Nanobody variants against an archaeal PemK/MazF family toxin

The target was a type II toxin-antitoxin system toxin of the PemK/MazF family, from Archaea. Its site comprised several strands and their neighboring loops. Nothing here was made or assayed; all structures and binding outcomes were computed.

Target sequence: MRYVGQHRLIYLWCNILAVKWKNFKTKFKEIWQVDVTYTDTQSHEQKGLRPCLIIKEFKTGYMVLVIPFTGELGAERFPYTTKIEKSKENGLDSDSIALVFQMKSISKKRFKYKRGKISSNKYNNIEIHIKNIFSLM

Starting nanobody: QVQLQESGGGLVQAGGSLRLSCAASGSTVSERTMGWYRQAPGKEREFVAAILSAGIASYADSVKGRFTISRDNAKNTVYLQMNSLKPEDTAVYYCAVDLSDRFDGQYWGQGTQVTVSS

A model of the two together, with the target as the first chain:
Amino acid sequence: MRYVGQHRLIYLWCNILAVKWKNFKTKFKEIWQVDVTYTDTQSHEQKGLRPCLIIKEFKTGYMVLVIPFTGELGAERFPYTTKIEKSKENGLDSDSIALVFQMKSISKKRFKYKRGKISSNKYNNIEIHIKNIFSLM
Amino acid sequence: QVQLQESGGGLVQAGGSLRLSCAASGSTVSERTMGWYRQAPGKEREFVAAILSAGIASYADSVKGRFTISRDNAKNTVYLQMNSLKPEDTAVYYCAVDLSDRFDGQYWGQGTQVTVSS
């Protein structure tokens, strides 16, 4: 059972990296382009780069809770998803599906640039899914 | 298939300017997010600038106020105007297309060397 030792090493490594990435801030309801893969290749076809909705930047200043988007519109058939139409305000290149059930914490090292901000109306739809996932009704 | 061809790199004195160009084929620059990344020797590739399909530009903090990204839709070309260049801007600069509508979408070209002396 390898719970404590590995967690301590991860925390130490994250603290060192957090000092290097404190130079920008994210805000609630922003949409950022984020690399969600574990491997960064220098090839012409890089995987895992996608828009993500900012839910919470944690006090450490380097970890951010996000909801990733996909351009595969068929994903709308799955529960806990919301369609987000592209707009000037949100900065999406195409209509996308917010995958609320894939909410996760991601290092700011993986953040590339801000795209825009989600509308309050669409965020309200996402919030309903969040409440249902956590049984907070 | 997306093809990107960078040009405009070279040697320049600190404080000088360069304009990089990226001609695209197989993708329309106005329909996609186009970006510039750079890689210095011994460092990881880092984000420099992006221009969204909506026309809004984003910049890394290290270049904000000095670099300007733009595009010419008629020429299907993206530009990076680099002013007030510093030695730490020395790197290979890569043009990129972000395929934000897919899981696995980014293409970039072969890169162009920028060297800032003194």
């Amino acid at each position: 059972m390898r719970y404590v030792g590995q967690h301590r090493l991860i925390y130490l490594w994250c603290n060192i990296l957090a000092v290097k990435w404190k130079n920008f801030k994210t805000k609630f309801k922003e949409i950022w382009q984020v690399d969600v893969t574990y491997t960064d290749t220098q090839s012409h076809e890089q995987k895992g780069l996608r828009p993500c909705l900012i839910i919470k930047e944690f006090k450490t200043g380097y970890m951010v809770l996000v909801i990733p988007f996909t351009g595969e519109l068929g994903a709308e058939r799955f529960p806990y998803t919301t369609k987000i139409e592209k707009s000037k305000e949100n900065g999406l290149d195409s209509d996308s599906i917010a995958l609320v059930f894939q909410m996760k914490s991601i290092s700011k090292k993986r953040f590339k640039y801000k795209r825009g901000k989600i509308s309050s109306n669409k965020y309200n739809n996402i919030e309903i899914h969040i409440k249902n996932i956590f049984s907070l009704m | 298939q997306v093809q990107l061809q960078e040009s405009g790199g070279g040697l320049v004195q600190a404080g000088g300017s360069l304009r990089l160009s990226c001609a695209a084929s197989g993708s329309t620059v106005s329909e996609r997010t186009m970006g510039w990344y750079r890689q210095a020797p011994g460092k990881e590739r880092e984000f420099v600038a992006a221009i969204l399909s909506a026309g809004i530009a984003s910049y890394a903090d290290s270049v904000k106020g000095r670099f300007t990204i733009s595009r010419d839709n008629a020429k299907n070309t993206v530009y990076l105007q680099m002013n007030s260049l510093k030695p730490e801007d020395t790197a290979v600069y890569y043009c990129a297309v972000d395929l934000s509508d897919r899981f696995d979408g980014q293409y970039w070209g072969q890169g162009t060397q920028v060297t800032v002396s003194s």

Numbering ran sequentially along each chain, not by an antibody scheme. Mutations were always in the binder, each variant being built on and compared with the incumbent, the best design so far. Initially, binder CDR1 and CDR2 met target D93, Y113 and R115, while CDR3 reached target L49, R50 and Y113.

Carrying L52→G + D98→G, the binder was predicted to bind far worse than the incumbent. CDR2 L52 had rested against target G91, Y113 and R115, and CDR3 D98 had hydrogen-bonded to target Y113. No reliable pose emerged, perhaps because glycines left that tyrosine without either partner.

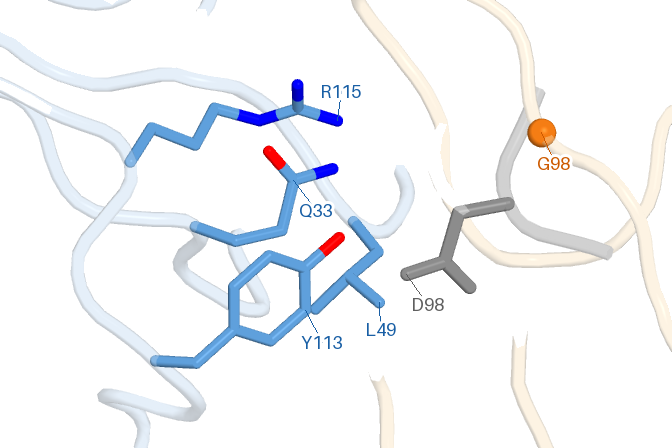
D98→G near target Q33, L49, Y113 and R115, with the old side chain gray, the new residue orange and the target blue. Dashes in these pictures mark polar contacts in a single prediction; the text goes by what most predictions agree on, which may be fewer bonds.

Against the target, the L52→G + D101→G + F103→N form performed worse than the incumbent in the model. Position 52 lost its packing, and CDR3 position 103 no longer lay against target R50, which binder D104 now met. Position 101 stayed marginal. The loss of hydrophobic bulk was a plausible cause.

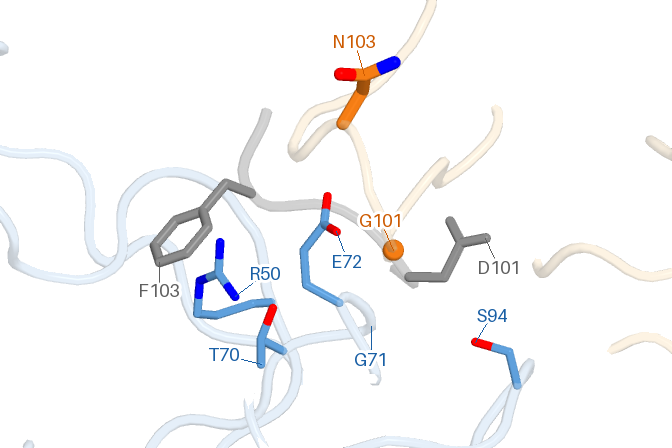
D101→G + F103→N near target R50, T70, G71, E72 and S94.

The S58→W + S100→P + G105→L variant was predicted to engage the target far less strongly than the incumbent did. CDR2 S58 had hydrogen-bonded to the backbone of target K114, while CDR3 S100 and G105 had only grazed the surface. The variant could not be placed with confidence; added bulk or a constrained CDR3 may have been responsible.

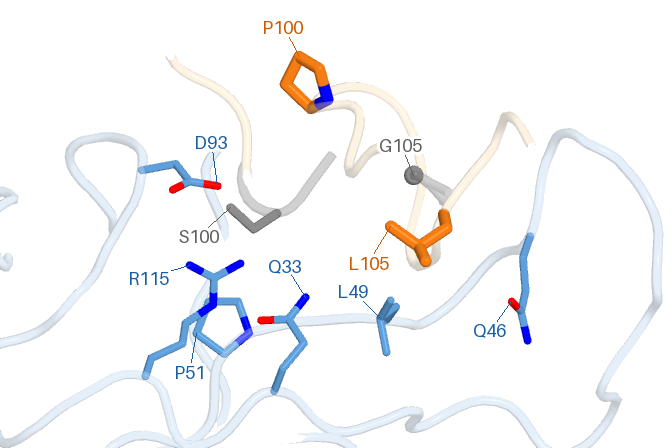
S100→P + G105→L laid onto the earlier pose, near target Q33, L49 and P51.

In the F103→D + D104→Y variant, predicted recognition of the target was better, and it became the incumbent. The pose shifted. Where phenylalanine had only leaned on target R50, D103 formed a salt bridge with it and hydrogen-bonded to target T70 and the G71 backbone. Position 104, previously without a lasting contact, now laid a ring against target R50, P51, F69, T70 and G71 and hydrogen-bonded to target S96. Binder S100 also gained a hydrogen bond to target S94. Moving the acid and the aromatic apparently gave each suitable partners, though their contributions were not separated.

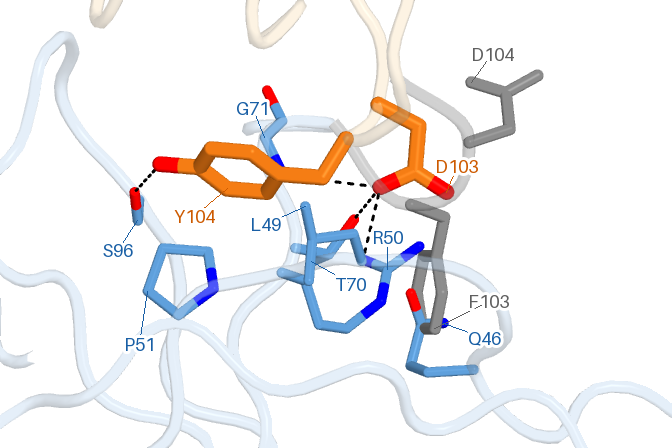
F103→D + D104→Y, with the old binder laid onto the new pose, near target R50, P51, T70, G71 and S96.

The E31→N + L52→G + S100→T variant's predicted affinity decreased. CDR1 position 31 remained peripheral, but G52 gave up the packing against target Y113 and R115, and T100 touched target S94 without serine's hydrogen bond. Binder S53 also lost its backbone bond to target D93, suggesting that leucine had helped seat CDR2.

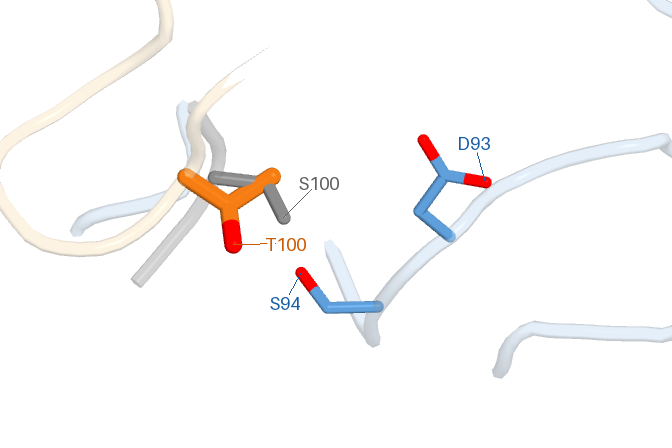
S100→T near target D93 and S94.

In this model, L52→F + S53→L + G105→F appeared to leave the binder far worse at binding, with no dependable pose. Leucine could not replace the side-chain hydrogen bond from binder S53 to target D93. The phenylalanines may also have crowded target Y113 and R115 at position 52, or L49 at position 105.

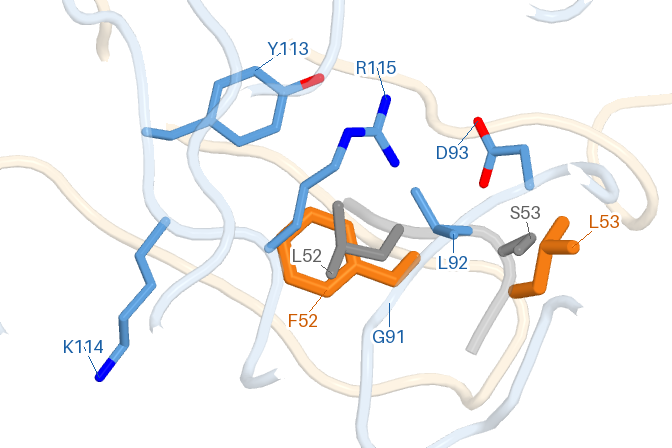
L52→F + S53→L near target G91, D93, Y113 and R115.

Carrying T33→M + L52→F + Y104→T, the binder was expected to bind far worse than the incumbent, and its placement was uncertain. CDR1 T33 had hydrogen-bonded to target D93 and R115. Methionine lacked its hydroxyl, and threonine was probably too small to cover the patch under binder Y104. With L52 also changed, no single cause could be assigned.

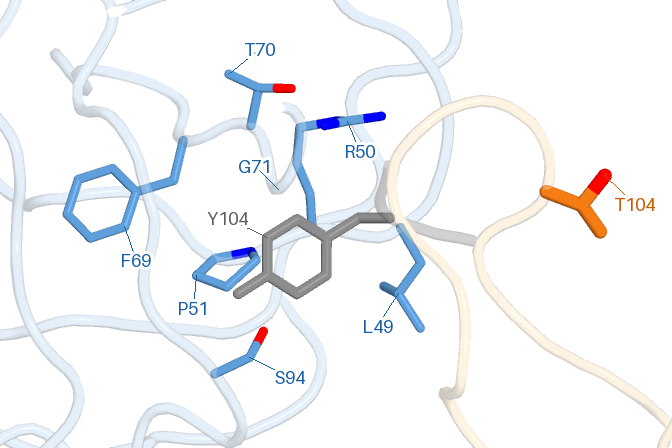
Y104→T laid onto the earlier pose, near target R50, P51, F69, T70 and G71.

Against the target, the I56→R + S58→G + D98→E form was predicted to perform better than the incumbent, and replaced it. CDR2 I56 had made no consistent contact, whereas arginine hydrogen-bonded to the backbone of target K88, E89 and R115, as suited a long donor facing carbonyls. G58 largely withdrew from target Y113. E98 kept the bonds that aspartate had by then made to target Q33, Y113 and R115, but approached the like-charged target D93. R56 seemed the likeliest source of the gain, although it was not tested alone.

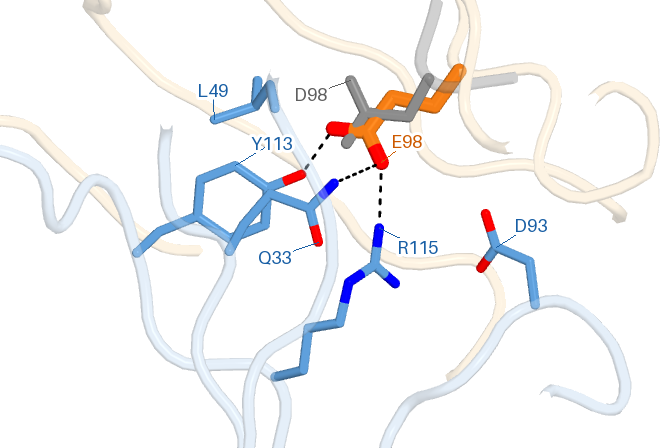
D98→E near target Q33, D93, Y113 and R115.

The T33→Y + L52→E variant engaged the target far less strongly than the incumbent in the prediction, which found no convincing pose. Tyrosine was probably too large to reproduce the bonds from binder T33 to target D93 and R115. Glutamate put a charge where leucine had nestled against target G91, Y113 and R115.

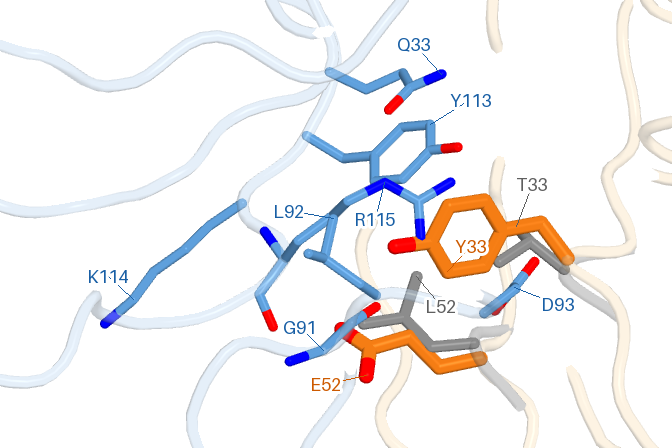
T33→Y + L52→E laid onto the earlier pose, near target G91, D93, Y113 and R115.

In the E31→D + R32→N + G58→N variant, modelled recognition was about intact, and the incumbent stayed. CDR1 positions 31 and 32 only skimmed target D93, before and after. N58 gained a hydrogen bond to the backbone of target K114, while binder R56 lost its bond to target E89, possibly an even trade.

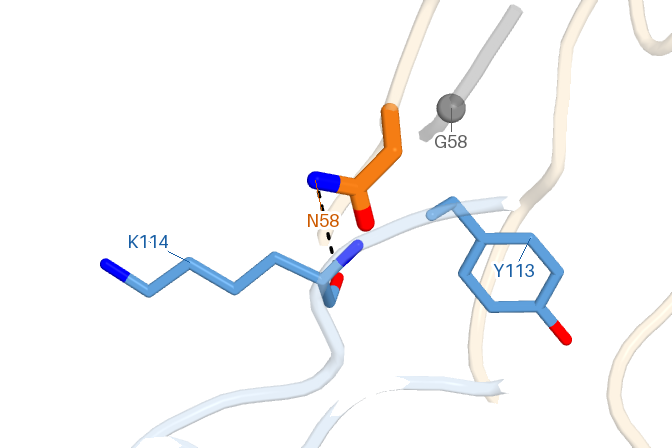
G58→N near target Y113 and K114.

The R32→N + G58→N variant's computed affinity was roughly maintained, and it was not carried forward. The same exchange of backbone bonds recurred, with N58 also resting against target Y113. Comparison with the previous variant suggested that E31→D had mattered little.

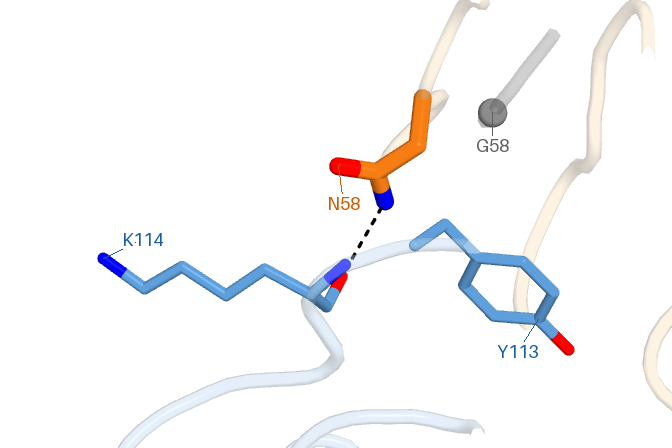
G58→N beside target Y113 and K114.

In this model, R32→N + T33→Y + D103→V appeared to make the binder far worse at binding, and no trustworthy pose resulted. R32→N had been tolerated alongside G58→N, so suspicion fell on the others. Tyrosine again displaced binder T33 beside target D93 and R115, and valine could not form the salt bridge to target R50.

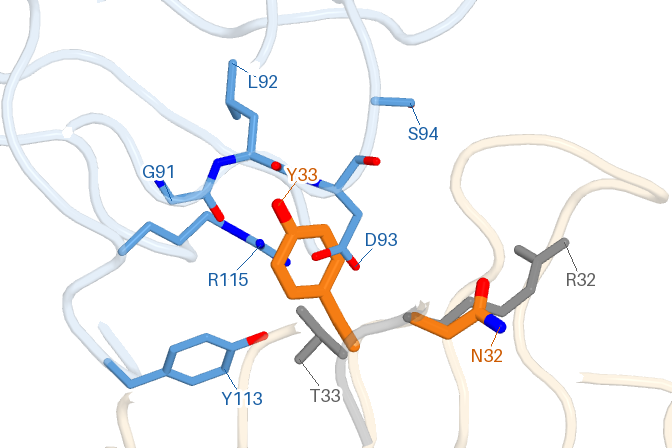
R32→N + T33→Y laid onto the earlier pose, near target D93, S94, Y113 and R115.

Carrying T33→V + S100→Y, the binder was predicted to bind far worse than the incumbent, without a settled pose. Valine matched threonine's shape but lacked its hydroxyl, hinting that size alone was insufficient beside target D93 and R115. However, tyrosine could also have disrupted the close fit of binder S100 to target S94.

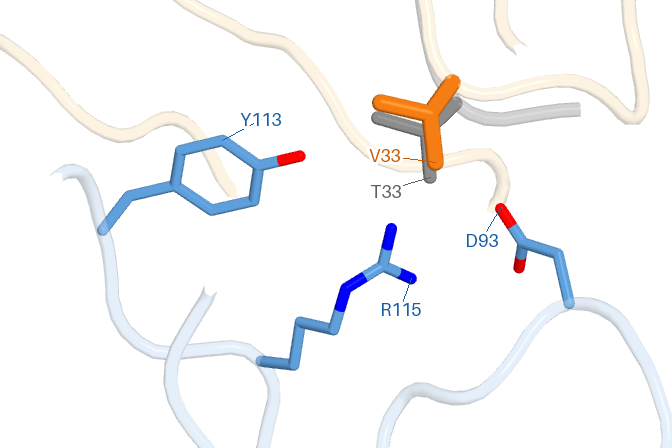
T33→V near target D93, Y113 and R115.

Against the target, the T33→P + S100→N form performed far worse than the incumbent in the calculation, and its pose was unreliable. Proline removed both the hydroxyl and the backbone NH available to target D93. Asparagine, though polar, may not have reproduced serine's bond to target S94.

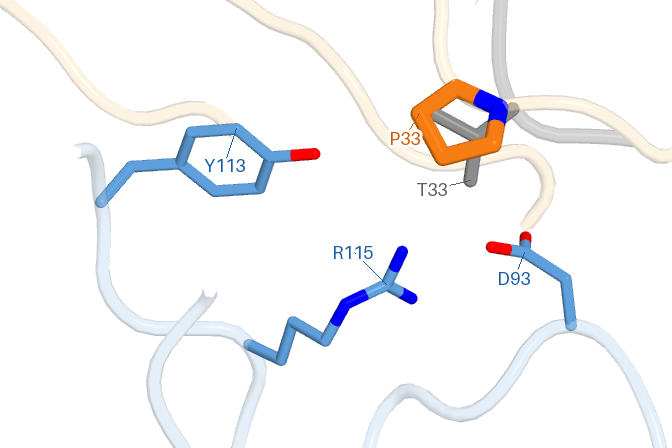
T33→P near target D93, Y113 and R115.

The E31→R + D103→H variant was predicted to engage the target less strongly than the incumbent did. Position 31 still scarcely reached target D93. H103 merely brushed target E72, losing aspartate's bonds to target R50, T70 and G71. Those bonds apparently outweighed any repulsion between the aspartate and target E72.

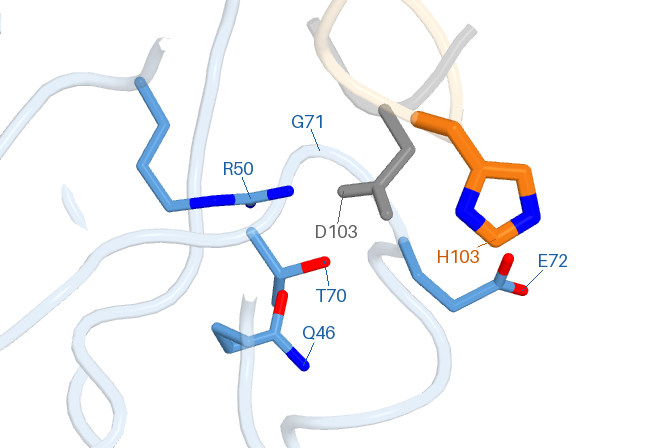
D103→H near target R50, T70, G71 and E72.

The best design overall carried I56→R + S58→G + D98→E + F103→D + D104→Y. It had a confidently modelled interface and was predicted to bind far better than the start.

Final sequence: QVQLQESGGGLVQAGGSLRLSCAASGSTVSERTMGWYRQAPGKEREFVAAILSAGRAGYADSVKGRFTISRDNAKNTVYLQMNSLKPEDTAVYYCAVELSDRDYGQYWGQGTQVTVSS

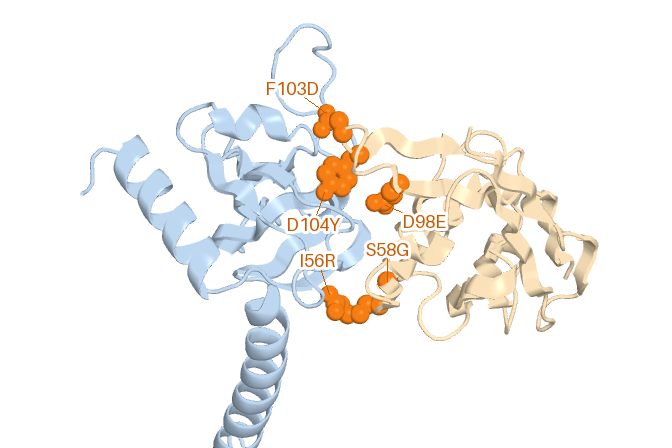
The final complex, with the target pale blue, the binder pale orange and side chains differing from the start as orange spheres.

The predictions favored a binder that covered two patches, though the mutations came in groups and individual roles were inferred. Around target D93, Y113 and R115, they favored small hydroxyl residues at binder 33 and 53, leucine at 52 and an acid at 98. Binder F47 and A50 added packing against target Y113, and arginine at 56 reached nearby backbone. Around target R50 to P51 and T70 to G71, they favored aspartate at binder 103 and tyrosine at 104, with serine at 100 bonding to target S94. Binder 31, 32 and 58 appeared to tolerate modest polar changes. The changes to avoid were replacing binder T33 or S100, making L52 tiny, aromatic or acidic, and removing the hydroxyl at 53, the acids at 98 and 103 or the ring at 104.